The target was a DUF4340 domain-containing protein from a marine sediment metagenome.

Target sequence: MEELQHIEIRLPRENDSQAFIKEADRTWHFDNPQRCEVDMKRWGGGIPLLLSGPGAERVIAENATQEKLAEFGLTQPQMELILTLENESIINIAVGDSTPDGHAFYVQAPNSNDIALVDYTWYEVLERLVKEPPYPPPGQVPLESG

Starting minibinder: HEEEEEEEEAEALERRREMREEMRSMYDEMMEEYDRLLREGNEEEANRVLFSYFMDLLLKFIRFLMLLVRFQ

Modelled complex:
């Protein structure tokens, strides 16, 4: 019953963000005045790599102190995810620094001071949604209103 | 009561396993649907469902993370 209705992806260190909203017909649109429908065609056929969802999900610290959170970049996160469910509940995720080898990111679970490692591919997909948004090609957007 | 705690821990571990299985199943189902639509030449629908599936998978993954940290 609790499906996702809205997601905002923030990149605080770059002062950038993007948000998407699911409409009543269950199609996804940018959450902006134009409300363009998301078009994954611009991302090309390589999308299957975005779906390595079973990436690393290992808890590396429990009940971390604020000092430890800061060491992992979680007090000033490089990415914040704000998920709003259809029942209006909200889930916040903070993504800190990458590991030294660059293969994973430190993630603080919602409502917890536990820290997990999450595979870098999740971060890359979410970051790309902000930096290379899946806009429909020019001329296919019904809003000429500018 | 220690017996209740052991039952709760066992139920939590089973729920974690079930969620991981559900997440893997969602991933496989999405890949099958995406590939099927491409094979049928329906690229527009394939691209349309891909984002929705990714969002559903992301939410399931986040819920799995929440369950994972509860029992560490």

All structures and effects on binding described here were a model's predictions, presumably reasonable guesses but never measured.

The first step was p.Arg48Lys/p.Gln72Glu. The binder's Arg48, on its second helix, touched target Thr27 and formed a salt bridge with Glu37, while the terminal Gln72 lay against target Val59 and Glu62. The pair was predicted to be severely damaging, and the starting design remained the current lead. No reliable complex emerged, though a shorter reach toward Glu37 or a new negative charge beside Glu62 could have been responsible.

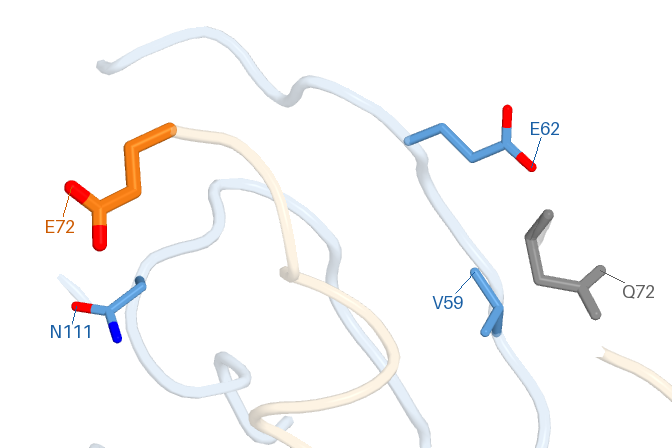
The p.Gln72Glu variant laid onto the earlier pose, with the old side chain gray, the new one orange and target Val59, Glu62 and Asn111 blue. Dashes in these pictures mark polar contacts in a single prediction; the text goes by what most predictions agree on, which may be fewer bonds.

Next came p.Met30Ala/p.Leu57Met. Met30, on the first helix, had no consistent target contact, and Leu57, on the second, rested on target Trp122. Computed binding went up, making this the current lead. Ala30 stayed clear of the target, Met57 kept Trp122, and binder Tyr53 picked up target Leu51. Flexible methionine may have fitted better against the indole, although the alanine could have helped indirectly.

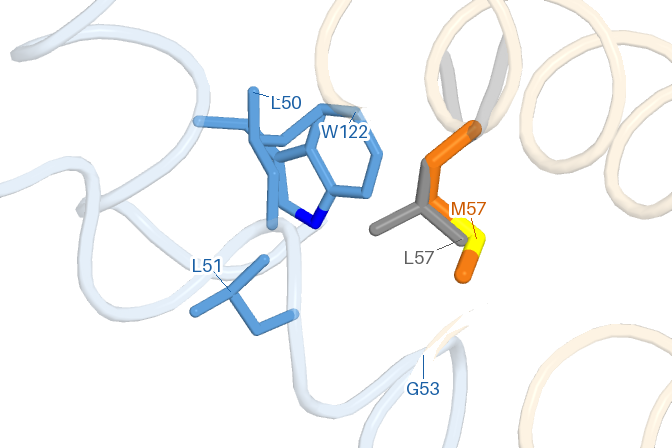
The p.Leu57Met substitution with target Leu50, Leu51, Gly53 and Trp122.

In p.Asp56Glu/p.Phe61Leu, the aspartate had no regular partner, whereas the phenylalanine met target Pro54, Glu57, Val118 and Trp122. The variant was predicted to bind more weakly. Glu56 came close to the like-charged target Glu3, and Leu61 exchanged Glu57 and Val118 for Gly55 and Ala56. Charge repulsion and lost hydrophobic packing were both plausible costs.

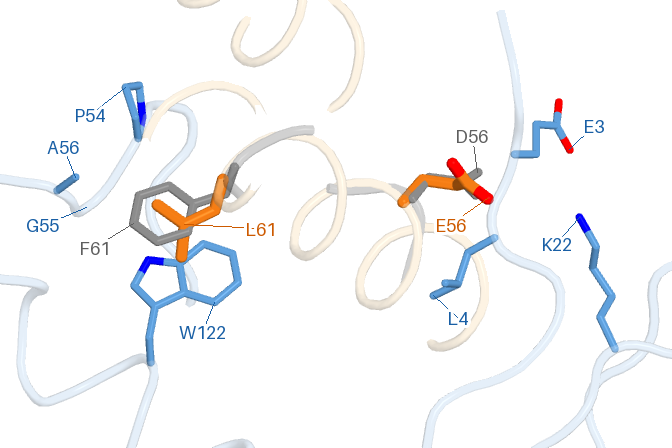
The p.Asp56Glu/p.Phe61Leu substitutions near target Glu3, Pro54, Gly55, Ala56 and Trp122.

The step p.Phe51Tyr/p.Phe54Asp/p.Leu65Trp altered three hydrophobic residues of the second helix. Phe51 sat among target Phe20, Trp28, Val38 and Met40; Phe54 among target Ile47, Leu50, Val125, Leu126 and Leu129; and Leu65 against target Glu57 and Val118. A much weaker binder was expected, with no dependable placement. Burying a carboxylate in the greasy site of Phe54 seemed the likeliest problem, though the added hydroxyl and bulky tryptophan were also suspects.

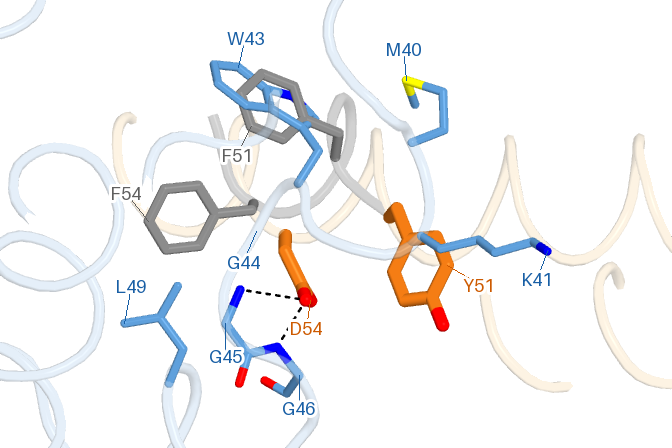
The p.Phe51Tyr/p.Phe54Asp substitutions with target Met40, Lys41, Trp43 and Leu49.

Then came p.Leu59Met/p.Phe61Val/p.Arg63His. Besides Phe61, this replaced Leu59, which contacted target Glu3, Leu4, Leu83 and Leu85, and Arg63, which touched target Met1 and hydrogen-bonded to the Glu2 backbone. Computed binding fell sharply. Met59 retained only Leu4 and Leu85, Val61 reached just Gly55 and Trp122, and His63 merely grazed Glu2. Binder Leu65 also came off Val118, suggesting that this whole stretch had loosened.

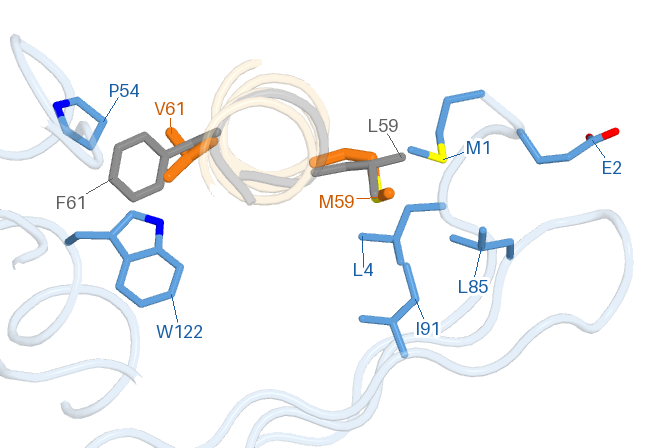
The p.Leu59Met/p.Phe61Val substitutions with target Leu4, Pro54, Leu85 and Trp122.

With p.Met57Gly/p.Arg70Met, the binder gave up the methionine lying on target Trp122 and an arginine paired with target Glu62. This was predicted to be deleterious. Neither new residue held a lasting contact. Glycine offers no side chain and tends to destabilize helices, and methionine cannot form a salt bridge, so either could have contributed.

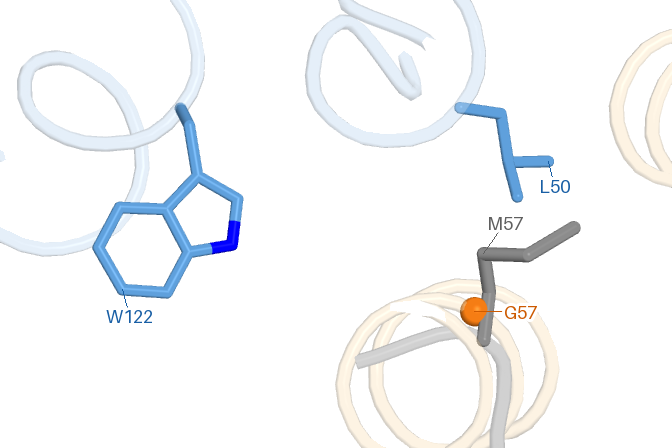
The p.Met57Gly substitution beside target Leu50 and Trp122.

The following step, p.Tyr27Ile/p.Asn47Trp, involved both helices: Tyr27 leaned on target Leu51, and Asn47 on target Met40. The design was predicted to bind far more weakly. Ile27 still touched Leu51, and Trp47 spread over Met40, Lys41 and Gly44, but binder Phe54 lost target Leu126 and binder Tyr53 lost Leu51. Extra bulk at the edge may have disturbed the central packing.

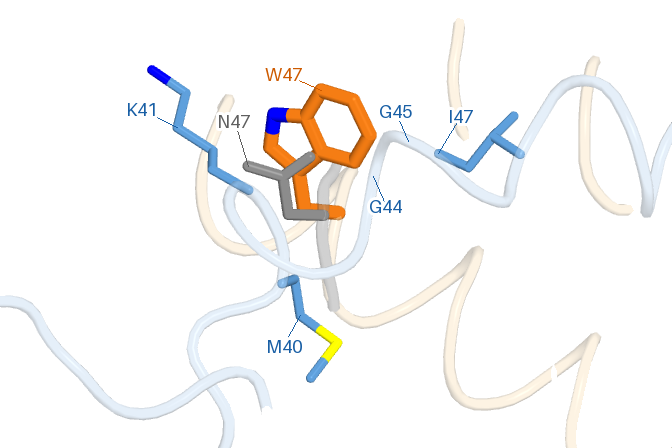
The p.Asn47Trp substitution with target Met40, Lys41 and Gly44.

In p.Phe54Trp/p.Leu58Val/p.Leu68Tyr, Phe54 was changed again, along with Leu58, which lay on target Trp122 and Leu126, and Leu68, which met target Glu57. The combination was predicted to be highly damaging. No credible bound arrangement was found. Tryptophan may have been too large for the site of Phe54, but its effect could not be separated from the others.

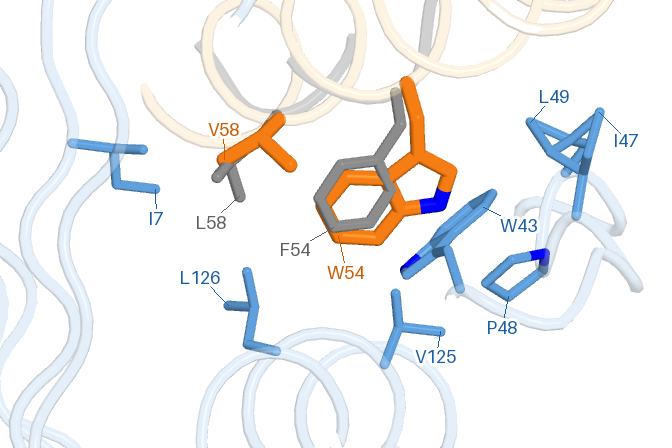
The p.Phe54Trp/p.Leu58Val substitutions with target Trp43, Ile47, Val125 and Leu126.

The step p.Met55Leu/p.Leu59Val/p.Arg63Phe ran along the face toward the target's N-terminus, where Met55 touched target Leu4, Ile7 and Trp28, beside Leu59 and the backbone-bonded Arg63. Computed binding went down. Leu55 lost Ile7, Val59 lost Glu3 and Leu83, and Phe63 lay on Glu2 and Leu85 without the hydrogen bond. The binder shifted, perhaps because the shorter side chains at 55 and 59 no longer filled their sites.

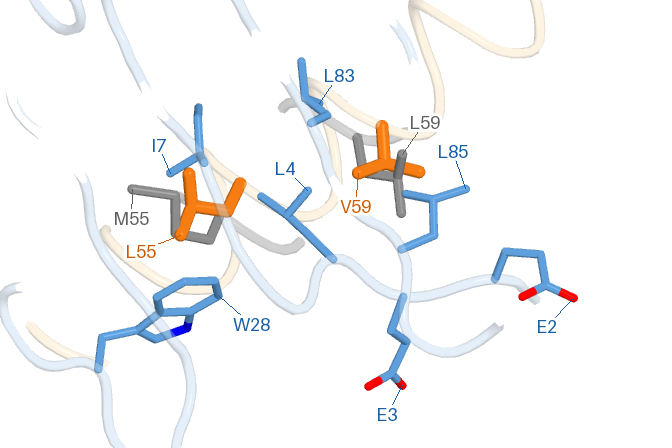
The p.Met55Leu/p.Leu59Val substitutions with target Leu4, Ile7, Trp28, Leu83 and Leu85.

Next, p.Arg48Tyr/p.Leu59Ile/p.Met66Phe replaced the partner of target Glu37, the leucine reaching target Leu83, and a methionine resting on target Pro110. The result was expected to be a weaker binder. Tyr48 touched Thr27 and Met40 with no salt bridge, and Ile59 missed Glu3 and Leu83. Phe66 added Ile91 and Ile93, apparently too little to compensate, especially as binder Phe51 also slipped off target Phe20.

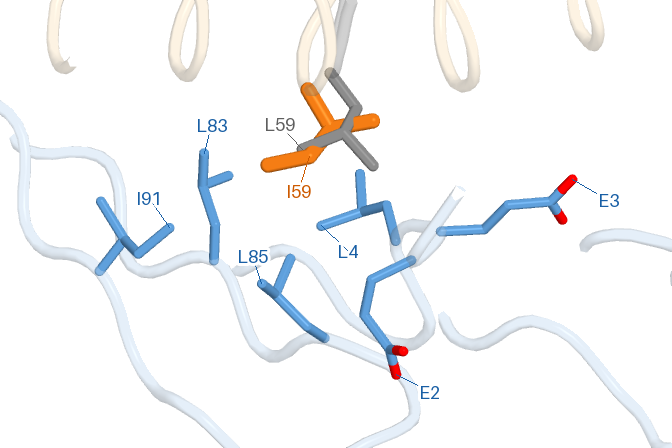
The p.Leu59Ile substitution with target Glu3, Leu4, Leu83 and Leu85.

The step p.Tyr27Arg/p.Leu58Thr put polar residues in place of the tyrosine on target Leu51 and the leucine on target Trp122 and Leu126. It was predicted to be advantageous and became the current lead. Arg27 only brushed the target from Leu50 to Gly53, while Thr58 both contacted Trp122 and hydrogen-bonded to it. Binder Met57 also gained target Pro54. A small hydroxyl-bearing side chain plausibly suited the indole, whose NH can donate a hydrogen bond, although the threonine was never tested alone.

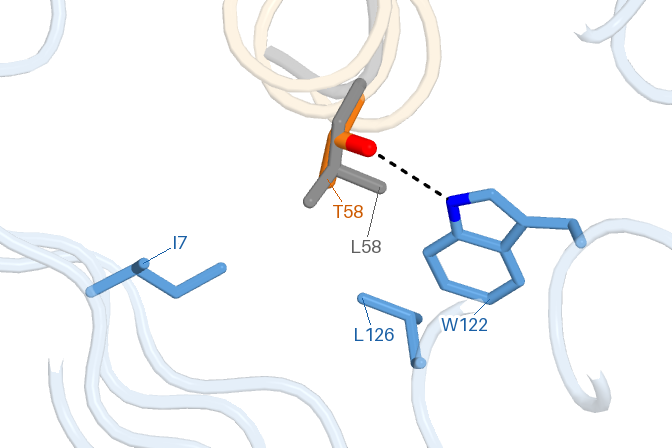
The p.Leu58Thr substitution with target Ile7, Trp122 and Leu126.

On this background, p.Arg48Tyr/p.Phe51Tyr removed the salt bridge to target Glu37 and changed the ring enclosed by target Phe20, Trp28, Val38, Met40 and Leu129. Computed binding dropped steeply. The complex was too uncertain for contacts to be read, but a lost charge pair and a hydroxyl in a nonpolar pocket were both reasonable explanations.

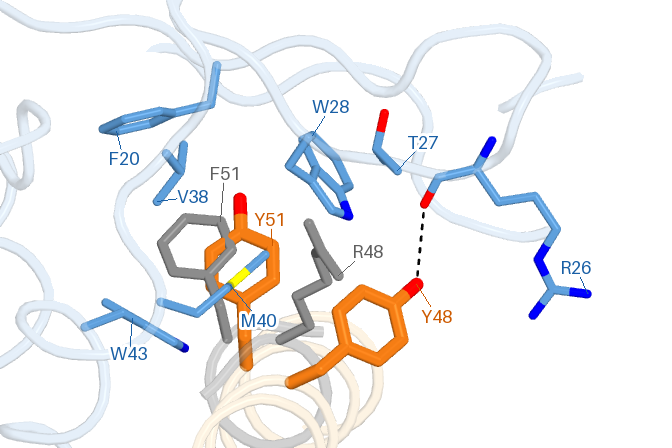
The p.Arg48Tyr/p.Phe51Tyr substitutions with target Phe20, Thr27, Trp28, Val38 and Met40.

Both arginines in p.Arg27Ile/p.Arg48His faced the target, the first skimming its Leu50 to Gly53 stretch and the second pairing with its Glu37. The step was predicted to be strongly deleterious. Ile27 touched Leu51, and His48 settled on Thr27 and Met40. With the salt bridge gone, binder Glu44 lay near target Glu37, so attraction may have given way to repulsion. Binder Phe54 also lost target Trp122.

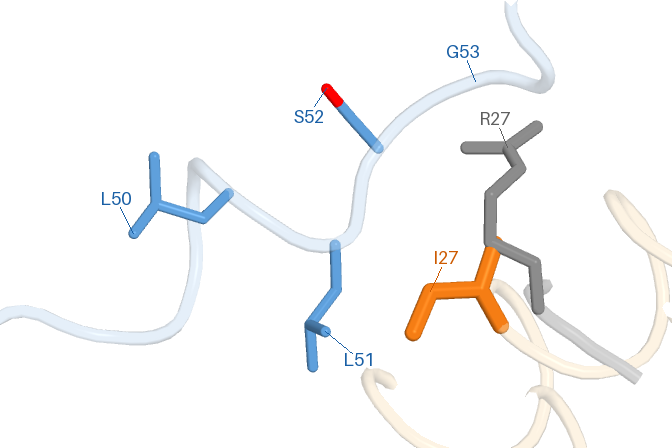
The p.Arg27Ile substitution with target Leu50, Leu51, Ser52 and Gly53.

The step p.Phe61Ile/p.Leu65Ile/p.Gln72His concerned the binder's C-terminal end. Phe61 met target Pro54, Glu57, Val118 and Trp122, Leu65 touched only Val118, and Gln72 lay on Val59 and Glu62. This design was predicted to bind more tightly and took over as the current lead. Ile61 kept Pro54, Val118 and Trp122, a set that leucine and valine had not preserved. Ile65 reached Val107, Ala109 and Ala116 as well as Val118, and His72 added a hydrogen bond to Glu62. The branched isoleucines probably fitted this hydrophobic surface more closely, though the credit belonged to the three substitutions together.

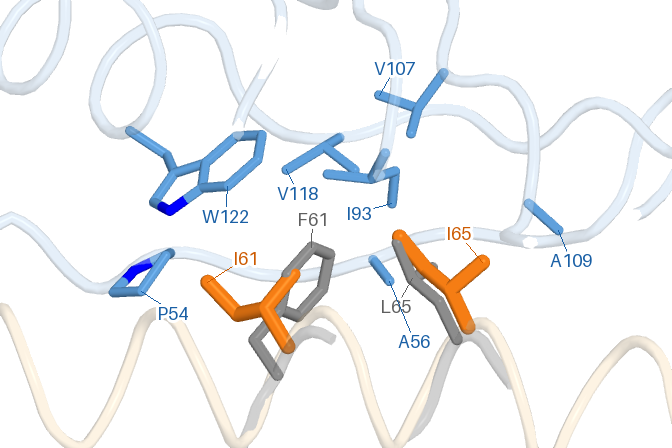
The p.Phe61Ile/p.Leu65Ile substitutions with target Pro54, Val107, Ala109, Val118 and Trp122.

In p.Glu43Tyr/p.Phe51Tyr, a glutamate with no persistent target contact was changed together with the pocket-bound Phe51. Predicted binding was much weaker. Tyr43 found no partner, while Tyr51 lost target Phe20 and Leu129 and touched Trp43 instead. Every design carrying Tyr51 had fared very poorly, pointing to a pocket unable to accommodate the hydroxyl, although another substitution always accompanied it.

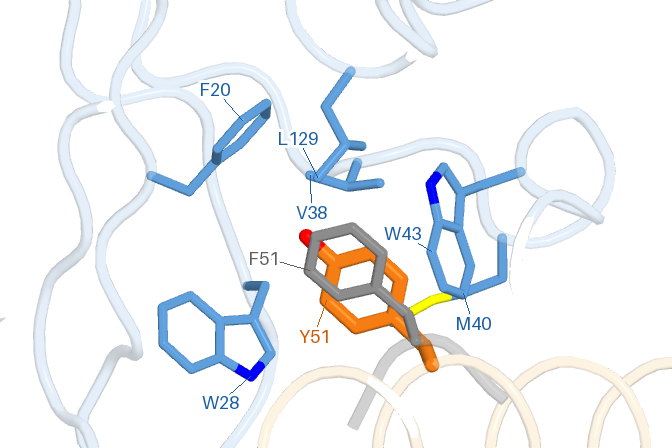
The p.Phe51Tyr substitution with target Phe20, Trp28, Val38, Met40, Trp43 and Leu129.

Then p.Glu43Leu/p.Met55Ala/p.Val69Gln combined that same glutamate with Met55, now against target Leu4, Ile7, Phe20 and Trp28, and Val69, against target Ala109 and Asp114. It was predicted to be very damaging. Leu43 stayed unengaged, and Gln69 kept the valine's partners while adding a hydrogen bond to Ser112. Ala55, however, reached only Trp28, so an emptied hydrophobic pocket was the most likely cause.

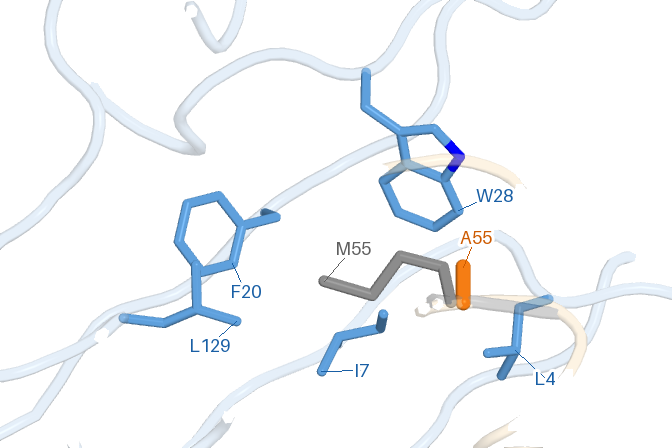
The p.Met55Ala substitution with target Leu4, Ile7, Phe20 and Trp28.

The step p.Leu59Lys/p.Ile62Leu/p.Phe64Leu changed Leu59 along with Ile62, which lay on target Leu83 and Ile93, and Phe64, which touched target Ala56. A far weaker binder was expected. Both new leucines kept the earlier partners. Lys59 lost Leu4 and Leu83 and hydrogen-bonded to the Glu2 backbone, while binder Arg63 lost its own bond there. A charged side chain probably suited this leucine-lined site poorly.

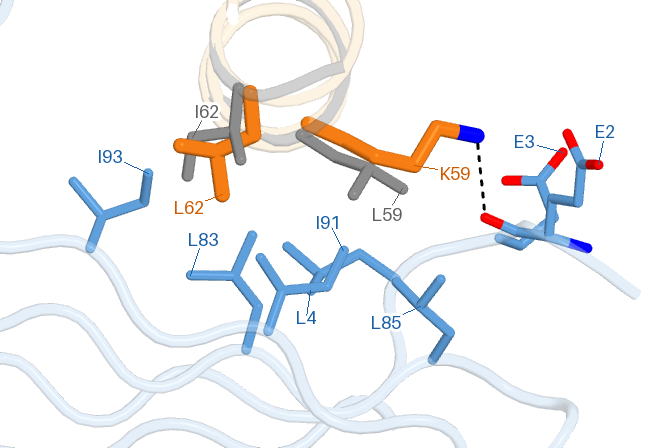
The p.Leu59Lys/p.Ile62Leu substitutions with target Glu2, Leu4, Leu83, Leu85 and Ile93.

With p.Phe51Gln/p.Ile61Ala, the substitutions fell on the ring in the target's Phe20 and Trp28 pocket and the isoleucine on target Pro54, Val118 and Trp122. Computed binding went down by a large margin. Gln51 touched only Trp28 and Trp43, Ala61 scarcely reached Pro54 and Trp122, and the binder moved. Weakening two separate hydrophobic anchors presumably left too little to hold it in place.

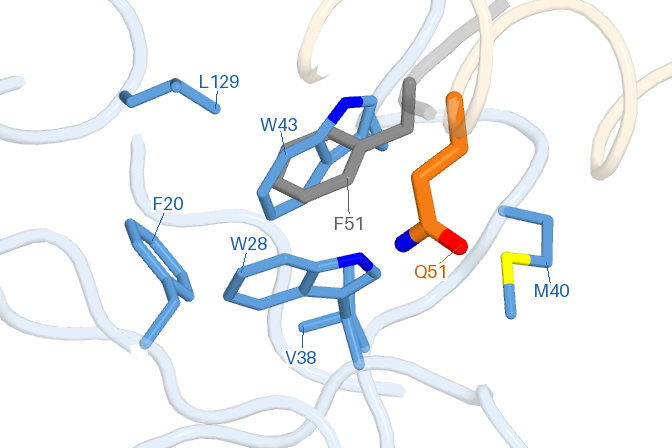
The p.Phe51Gln substitution with target Phe20, Trp28, Val38, Met40 and Trp43.

The best design overall carried p.Tyr27Arg/p.Met30Ala/p.Leu57Met/p.Leu58Thr/p.Phe61Ile/p.Leu65Ile/p.Gln72His. It was predicted to bind far more tightly than the start, with a confidently modelled interface.

Final minibinder: HEEEEEEEEAEALERRREMREEMRSMRDEAMEEYDRLLREGNEEEANRVLFSYFMDMTLKIIRFIMLLVRFH

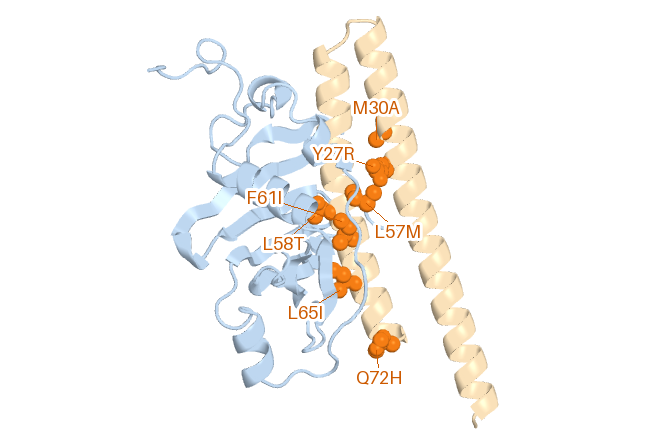
The final complex, with the target pale blue, the binder pale orange and side chains differing from the start as orange spheres.

The predictions favored a binder whose second helix presented a long, closely fitted hydrophobic face, though the preference at each position was inferred from combined substitutions. At its center, they favored phenylalanine at binder position 51 for the pocket around target Phe20 and Trp28, and at 54 for target Leu50, Trp122, Val125 and Leu126. Methionine at 55 had the length to reach target Ile7, and leucine at 59 reached target Leu83, which every replacement lost. Farther along, isoleucines at 61 and 65 suited the surface around target Val118, with Ile62 covering target Leu83 and Ile93 and Met57 resting on target Pro54.

Polar residues were favored where they had a definite partner: binder Arg48 with target Glu37, Thr58 with Trp122, Arg63 with the Glu2 backbone and His72 with Glu62. The predictions argued against polar or charged groups at binder positions 51, 54 and 59, very small side chains at 55, 57 and 61, tryptophan at 47, 54 or 65, and acidic side chains reaching toward target Glu3, Glu37 or Glu62.